# Designing a minibinder against a tRNA methyltransferase

A tryptophan sits in a loop of tRNA (guanine-N(7)-)-methyltransferase from Gammaproteobacteria, near a helical patch of mixed nonpolar and charged residues. This is the site for our 94-residue minibinder. Every structure and every gain, loss or tie below is computed, not measured.

Target sequence: MHEDLPGPPRGTRDGDRELHPSSRRGIRSYVLRQGRMTPGQRRAIDELLEQYGIGGAQKLDFATLFPVNQPVTLEIGFGMGDSLLDMAIAFPARNFVGVEVHAPGVGHLLSRIEKADISNLKVIHGDVTGIIDRCPEGVFSQIQIFFPDPWHKKKHHKRRLINPGFLRRLLPLMREGGLLHVATDWEPYAESIVESFSGFPALSRCEAPWRPKTKYEGRGLRLGHRVSDLCYRKTMKALAMST

Starting binder: MRLSKRERFRRWLLEEAAEEVEELRELLRREREGGEFSVPDLRIALHYFKRYVKGFRKYFGPDDPEYRRLARAYRAFERRVKAAARREAEAAAR

A model of the two together, with the target as the first chain:
């Protein structure tokens, strides 16, 4: 009888003991496929989005989306979703919603949610700007944006997700005392983000909460890439005092 | 030397489980010695270890000596992680 078992990851079997240039290229190709979905990722989108996805409802009612009504964390742009999945595993008393436009990332995460057998993580395939108006005010205890595209060239800075206009739309969705956590490894963008936050008296800089470290971060500090974790807490105290 | 598909999968599971055990040991050591650690990291490592132990039982059975060793280790780590989480919560409440 032929067993249908998962094999070792290709890079793990070939690359771990023979570190040479082709191994590094092969390892990177296992995840990205450079914008194409693997068959498993496509199947996950087609079959799992109904169970773990959030469709095009007019108003989002997070109290009914999850088996347990718990504080909700929104991650914007979760990429492949591995760190978001780890957070959902680590905090079973919290609910998580991830938003991502990249179909291979959505498919990857959906497949992993099923295998992890967790019920506190839901996925939106789409653009966060399309869902902001559908979210209740004060619904998120935490919003997180990890490693958004910095758009290195100045002519592309208008494409940056985090700017004052975007923050004005997010702020009403945060509950009192809620957190907005941003991580970036591009220092000029980190400076721009701090500048954007400075215009919001209801948002005060605070210590960033724990987040899963990427594989790159586990070794990345030795490679000279520093990560900025920027966190702000919503407090209406400043506004109340202004009168 | 030629390894069957089943033997390669068995080795892979044991290696993955060992990596999680090493992570659990290191994190619990840091907690004991006052170093930087996190309860979330302990929970993640414990979760993946559990998955590999359950997978091992599924494919190689409850009577396999390696399964019995892994299952015993999992129960021990589960208790240790719960204890570490309790201590951290108590320290944070002070």

The binder's second helix lies against target Asp86, Ile89, Ala90 and that tryptophan, Trp210. Each trial mutates the best design so far, called the template.

## Lys5 to Asp, Arg51 to Ile

Does this pair improve, impair or maintain binding? It likely impairs it severely. Binder Lys5, in the first helix, has no steady contact, and Arg51, in the second, only grazes target Lys115. The variant has no reliable pose, a result these sparse contacts don't explain.

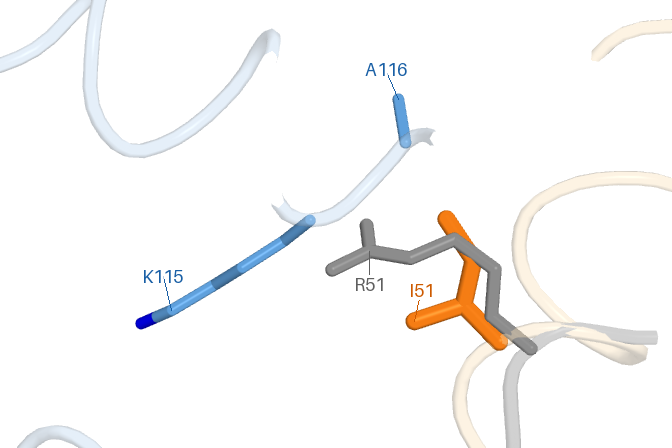
Arg51 to Ile near target Lys115 and Ala116, with the old side chain gray, the new one orange and target residues blue. These views use one predicted model apiece and draw its polar contacts as dashes; the description keeps to bonds found in a majority of the models.

## Trp12 to Val, His47 to Ile

Do these mutations push affinity up or down? Far down, by prediction. Binder His47 rests on target Ile89, while Trp12 has no lasting contact and may support the binder's own fold. The variant cannot be placed confidently, and either mutation could be responsible.

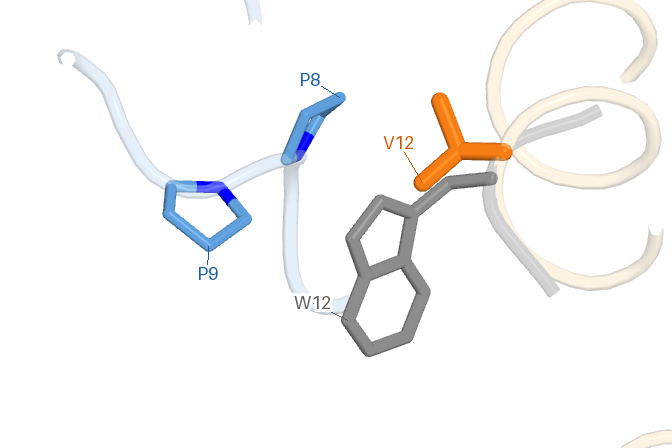
Trp12 to Val, overlaid on the template's pose, near target Pro8 and Pro9.

## Ile44 to Lys

Does lysine here reduce affinity? Yes, the predicted drop is large. Binder Ile44 nestles against target Asp86, Ala90 and Trp210, and with lysine no dependable pose emerges. Burying a charge probably costs more than pairing with Asp86 could repay.

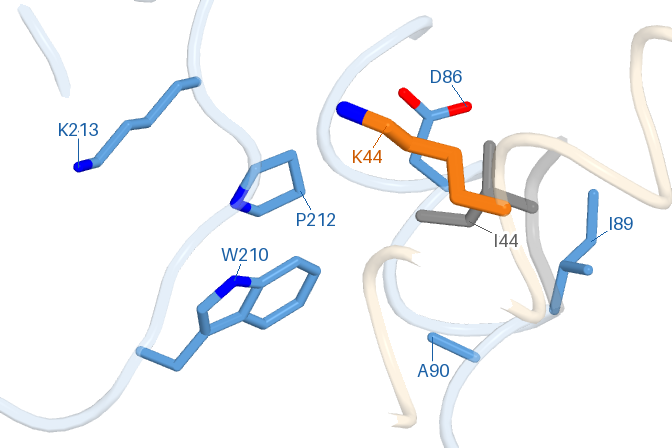
Ile44 to Lys among target Asp86, Ile89, Ala90 and Trp210.

## Tyr48 to Glu, Tyr59 to Ala

Is this pair positive, negative or null for affinity? Strongly negative, most likely. Binder Tyr48 hydrogen-bonds to target Asp86 and Arg112 and lies against Ile89, whereas Tyr59 just brushes Leu5. The pose becomes uncertain. Trading a ring for an acid beside Asp86 is the likelier cause, though it isn't tested alone.

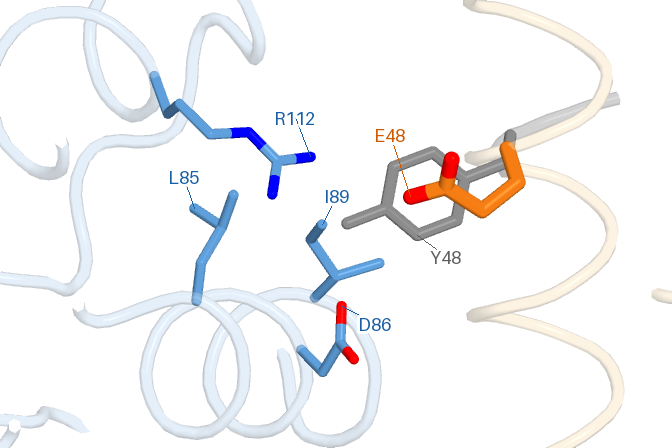
Tyr48 to Glu beside target Leu85, Asp86, Ile89 and Arg112.

## Pro40 to Asp, Arg43 to Gln

Will these mutations let the binder engage more strongly? No, much less strongly in the model. Binder Pro40 sits against target Phe91 and Trp210, and Arg43 touches Ala90 and hydrogen-bonds to its backbone. No convincing pose remains. Aspartate seems a poor partner for two aromatic rings.

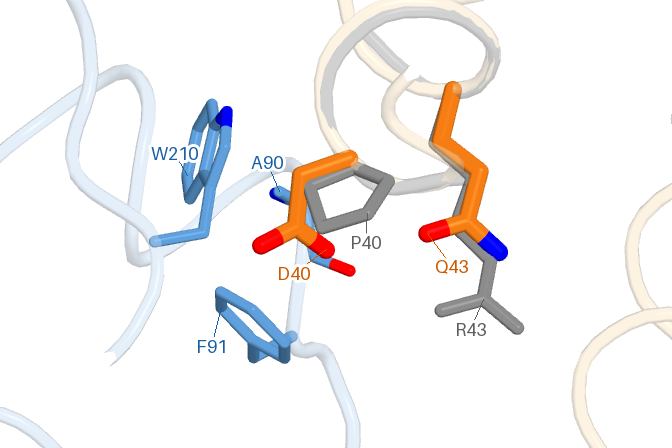
Pro40 to Asp and Arg43 to Gln, overlaid on the template's pose, near target Ala90, Phe91 and Trp210.

## Arg43 to Gln

Should we expect this mutation alone to leave binding intact? No, predicted binding worsens, though less than with the pair, suggesting that Asp40 adds harm. The pose is again unreliable. Glutamine may be too short to reproduce arginine's bond to the target's Ala90 backbone.

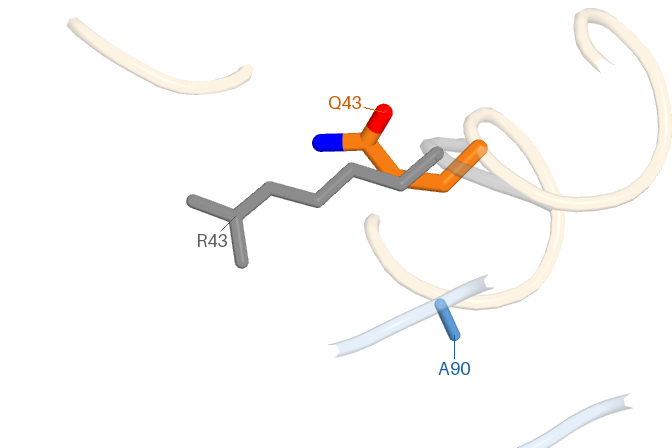
Arg43 to Gln next to target Ala90.

## Phe9 to Tyr, Ile44 to Val

Does this pair improve, impair or maintain binding? It likely improves it, and becomes the template. Binder Tyr9 keeps phenylalanine's contact with target Pro6, while Val44 retains Asp86 and Ala90 but leaves Trp210.

The binder also shifts: its Glu19 forms a salt bridge with target Arg25, its Glu20 meets Arg24, and its Tyr52 hydrogen-bonds to the Arg24 backbone. The smaller valine may allow this, but the two mutations' effects can't be separated.

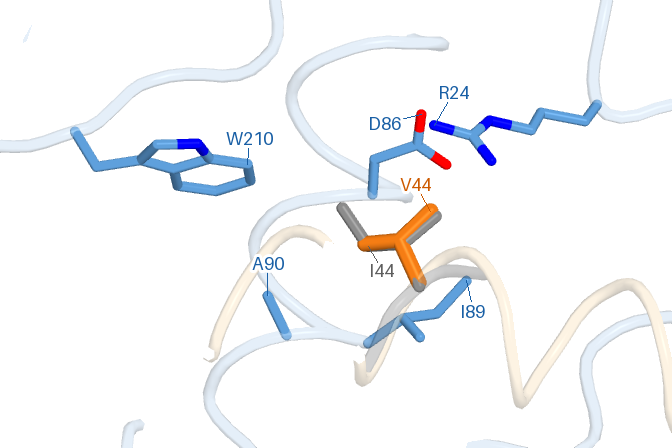
Ile44 to Val with target Arg24, Asp86, Ile89, Ala90 and Trp210.

## Val44 to Asn

Does asparagine push affinity up or down? Steeply down, the model says. Valine's fit against target Asp86 and Ala90 gives way to an uncertain pose. Asparagine is similar in size, so polarity is the probable problem, as with lysine.

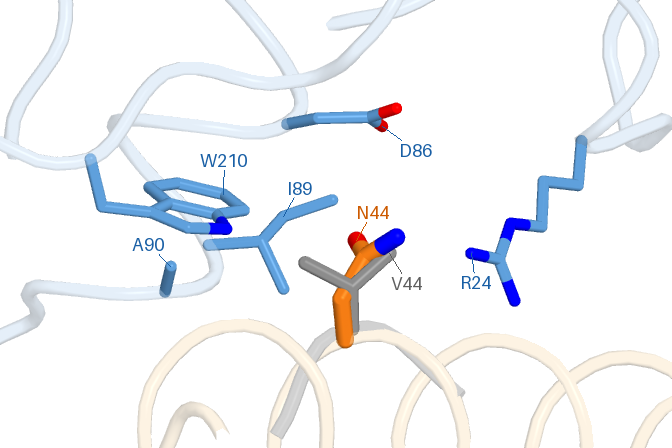
Val44 to Asn, overlaid on the template's pose, near target Asp86, Ile89, Ala90 and Trp210.

## Asp41 to Lys

Does this charge reversal reduce affinity? No, it raises predicted affinity and is carried forward. Binder Asp41 touches and hydrogen-bonds to target Trp210. Lysine keeps only the packing, perhaps because its long chain suits an aromatic ring.

As the pose moves, binder Arg43 reaches target Pro92, and binder Arg51 nears the like-charged Arg112. Binder Arg6, Glu19 and Glu20 lose their contacts with target Leu5, Arg25 and Arg24, respectively.

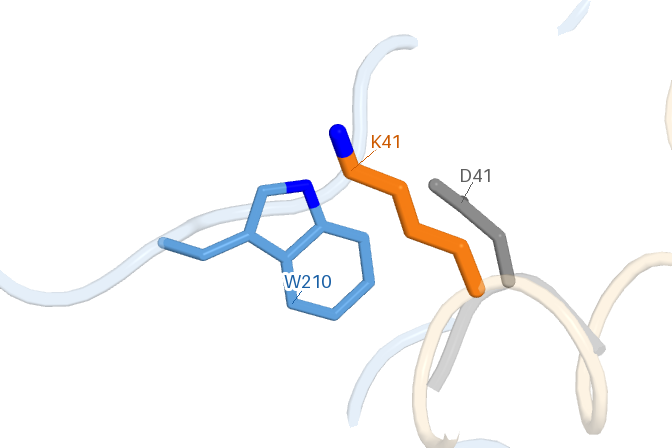
Asp41 to Lys beside target Trp210.

## Ser38 to Glu, Arg51 to Gln

Is this pair positive, negative or null for affinity? Positive, most likely, and both mutations join the template. Binder position 38, in a loop, has no steady contact before or after. Gln51 lightly touches target Lys115 and plausibly relieves repulsion from Arg112, though it isn't tested alone. The adjusted pose regains the bond between binder Tyr52 and the target's Arg24 backbone.

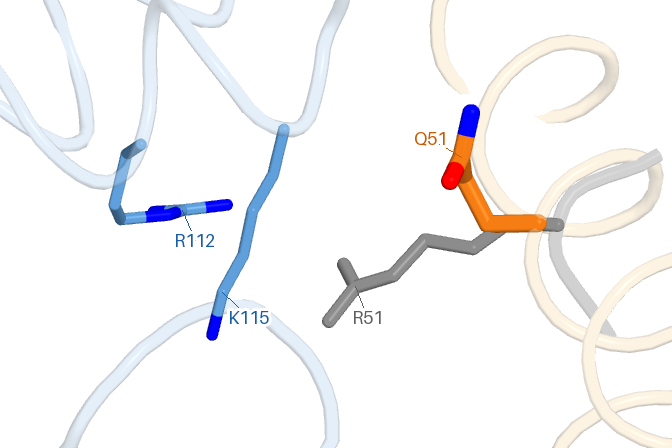
Arg51 to Gln near target Arg112 and Lys115.

## Glu19 to Ile

Will isoleucine let the binder engage more strongly? No, less strongly, by prediction. Glu19, in the binder's first helix, now packs against target Arg24 and forms a salt bridge with it. Isoleucine hardly reaches that arginine, the pose slides, and binder Tyr52 loses its backbone bond.

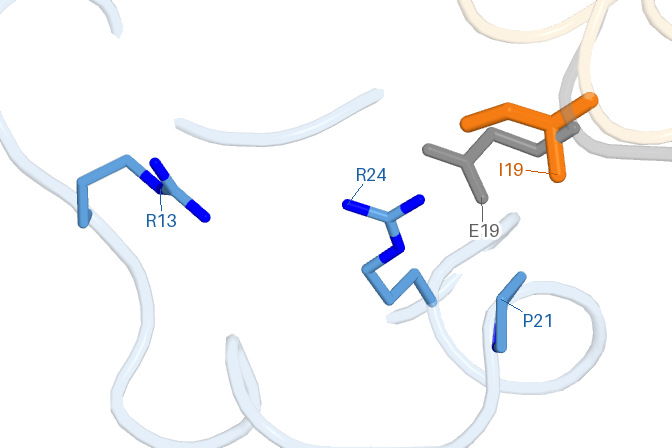
Glu19 to Ile near target Arg13, Pro21 and Arg24.

## Glu19 to Gln, Glu20 to Arg

Should we expect these mutations to leave binding intact? No, expect a change for the worse. Binder Glu19 gives up target Arg24, and Glu20 its faint touch on Arg24 and Arg25. Neither replacement holds a contact, and the Tyr52 bond goes as the binder moves. Added positive charge probably sits badly beside these arginines.

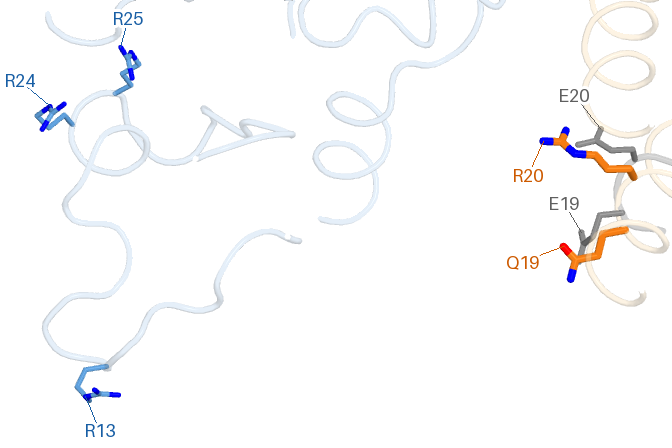
Glu19 to Gln and Glu20 to Arg near target Arg13, Arg24 and Arg25.

## Glu16 to Leu, Glu19 to Ile

Does this pair improve, impair or maintain binding? It likely impairs it. Both binder glutamates lean on target Arg24, and neither greasy replacement does. The shifted binder gains contacts from Lys5 and Arg6 to target Leu5, but again forfeits the Tyr52 bond.

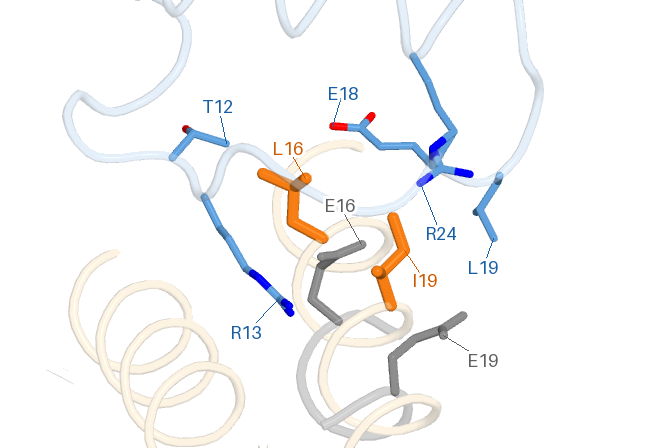
Glu16 to Leu and Glu19 to Ile near target Arg13, Glu18, Leu19 and Arg24.

## Glu19 to Ala

Does alanine push affinity up or down? Neither way, the model suggests, so the template stays. Ala19 gives up the salt bridge to target Arg24 and only skims Arg25, yet the Tyr52 bond survives. The bridge therefore looks dispensable, and the other position 19 variants may suffer more from their displaced poses.

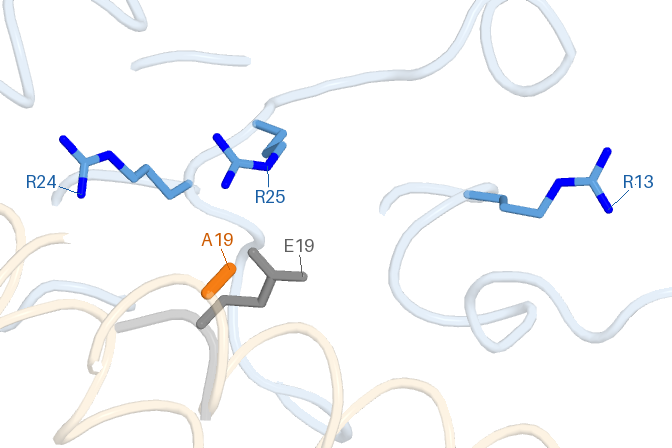
Glu19 to Ala near target Arg13, Arg24 and Arg25.

## Arg43 to His, Gln51 to Trp

Do these mutations reduce affinity? Yes, by a large predicted margin. Binder His43 still touches target Ala90 and Pro92 but lacks arginine's backbone bond. Trp51 trades a brush with Lys115 for target Pro6, Gly7 and Pro8. In the altered pose, binder Pro40 meets Ala90 and Tyr52 loses its bond. The new packing apparently cannot offset the lost hydrogen bonds.

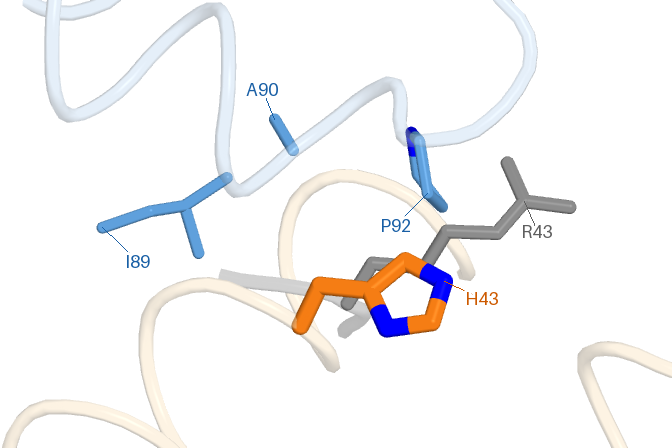
Arg43 to His beside target Ile89, Ala90 and Pro92.

## What this target wants

The best design carries Phe9 to Tyr, Ser38 to Glu, Asp41 to Lys, Ile44 to Val and Arg51 to Gln. Its predicted binding is far better than the starting binder's, with a confidently modelled interface.

Final binder: MRLSKRERYRRWLLEEAAEEVEELRELLRREREGGEFEVPKLRVALHYFKQYVKGFRKYFGPDDPEYRRLARAYRAFERRVKAAARREAEAAAR

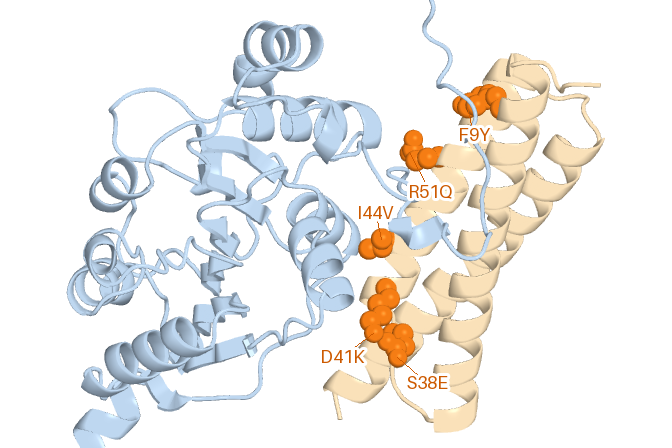
The final complex, with the target pale blue, the binder pale orange and mutated side chains as orange spheres.

The predictions favor an interface carried by the binder's second helix: a compact nonpolar residue at 44 against target Ala90, Pro40 and Lys41 against Trp210, and Arg43 bonding to the Ala90 backbone. They also support keeping His47 on target Ile89 and Tyr48 between Asp86 and Arg112, though these were changed only in pairs.

At the edge, they favor a modest, neutral polar residue at binder position 51 and a pose that lets Tyr52 reach the target's Arg24 backbone. Position 19 accepts glutamate or alanine. They disfavor polar or charged residues at 44, shorter replacements for Arg43, isoleucine at 19, and probably acids at 40 or 48 and positive charge facing the target's arginines.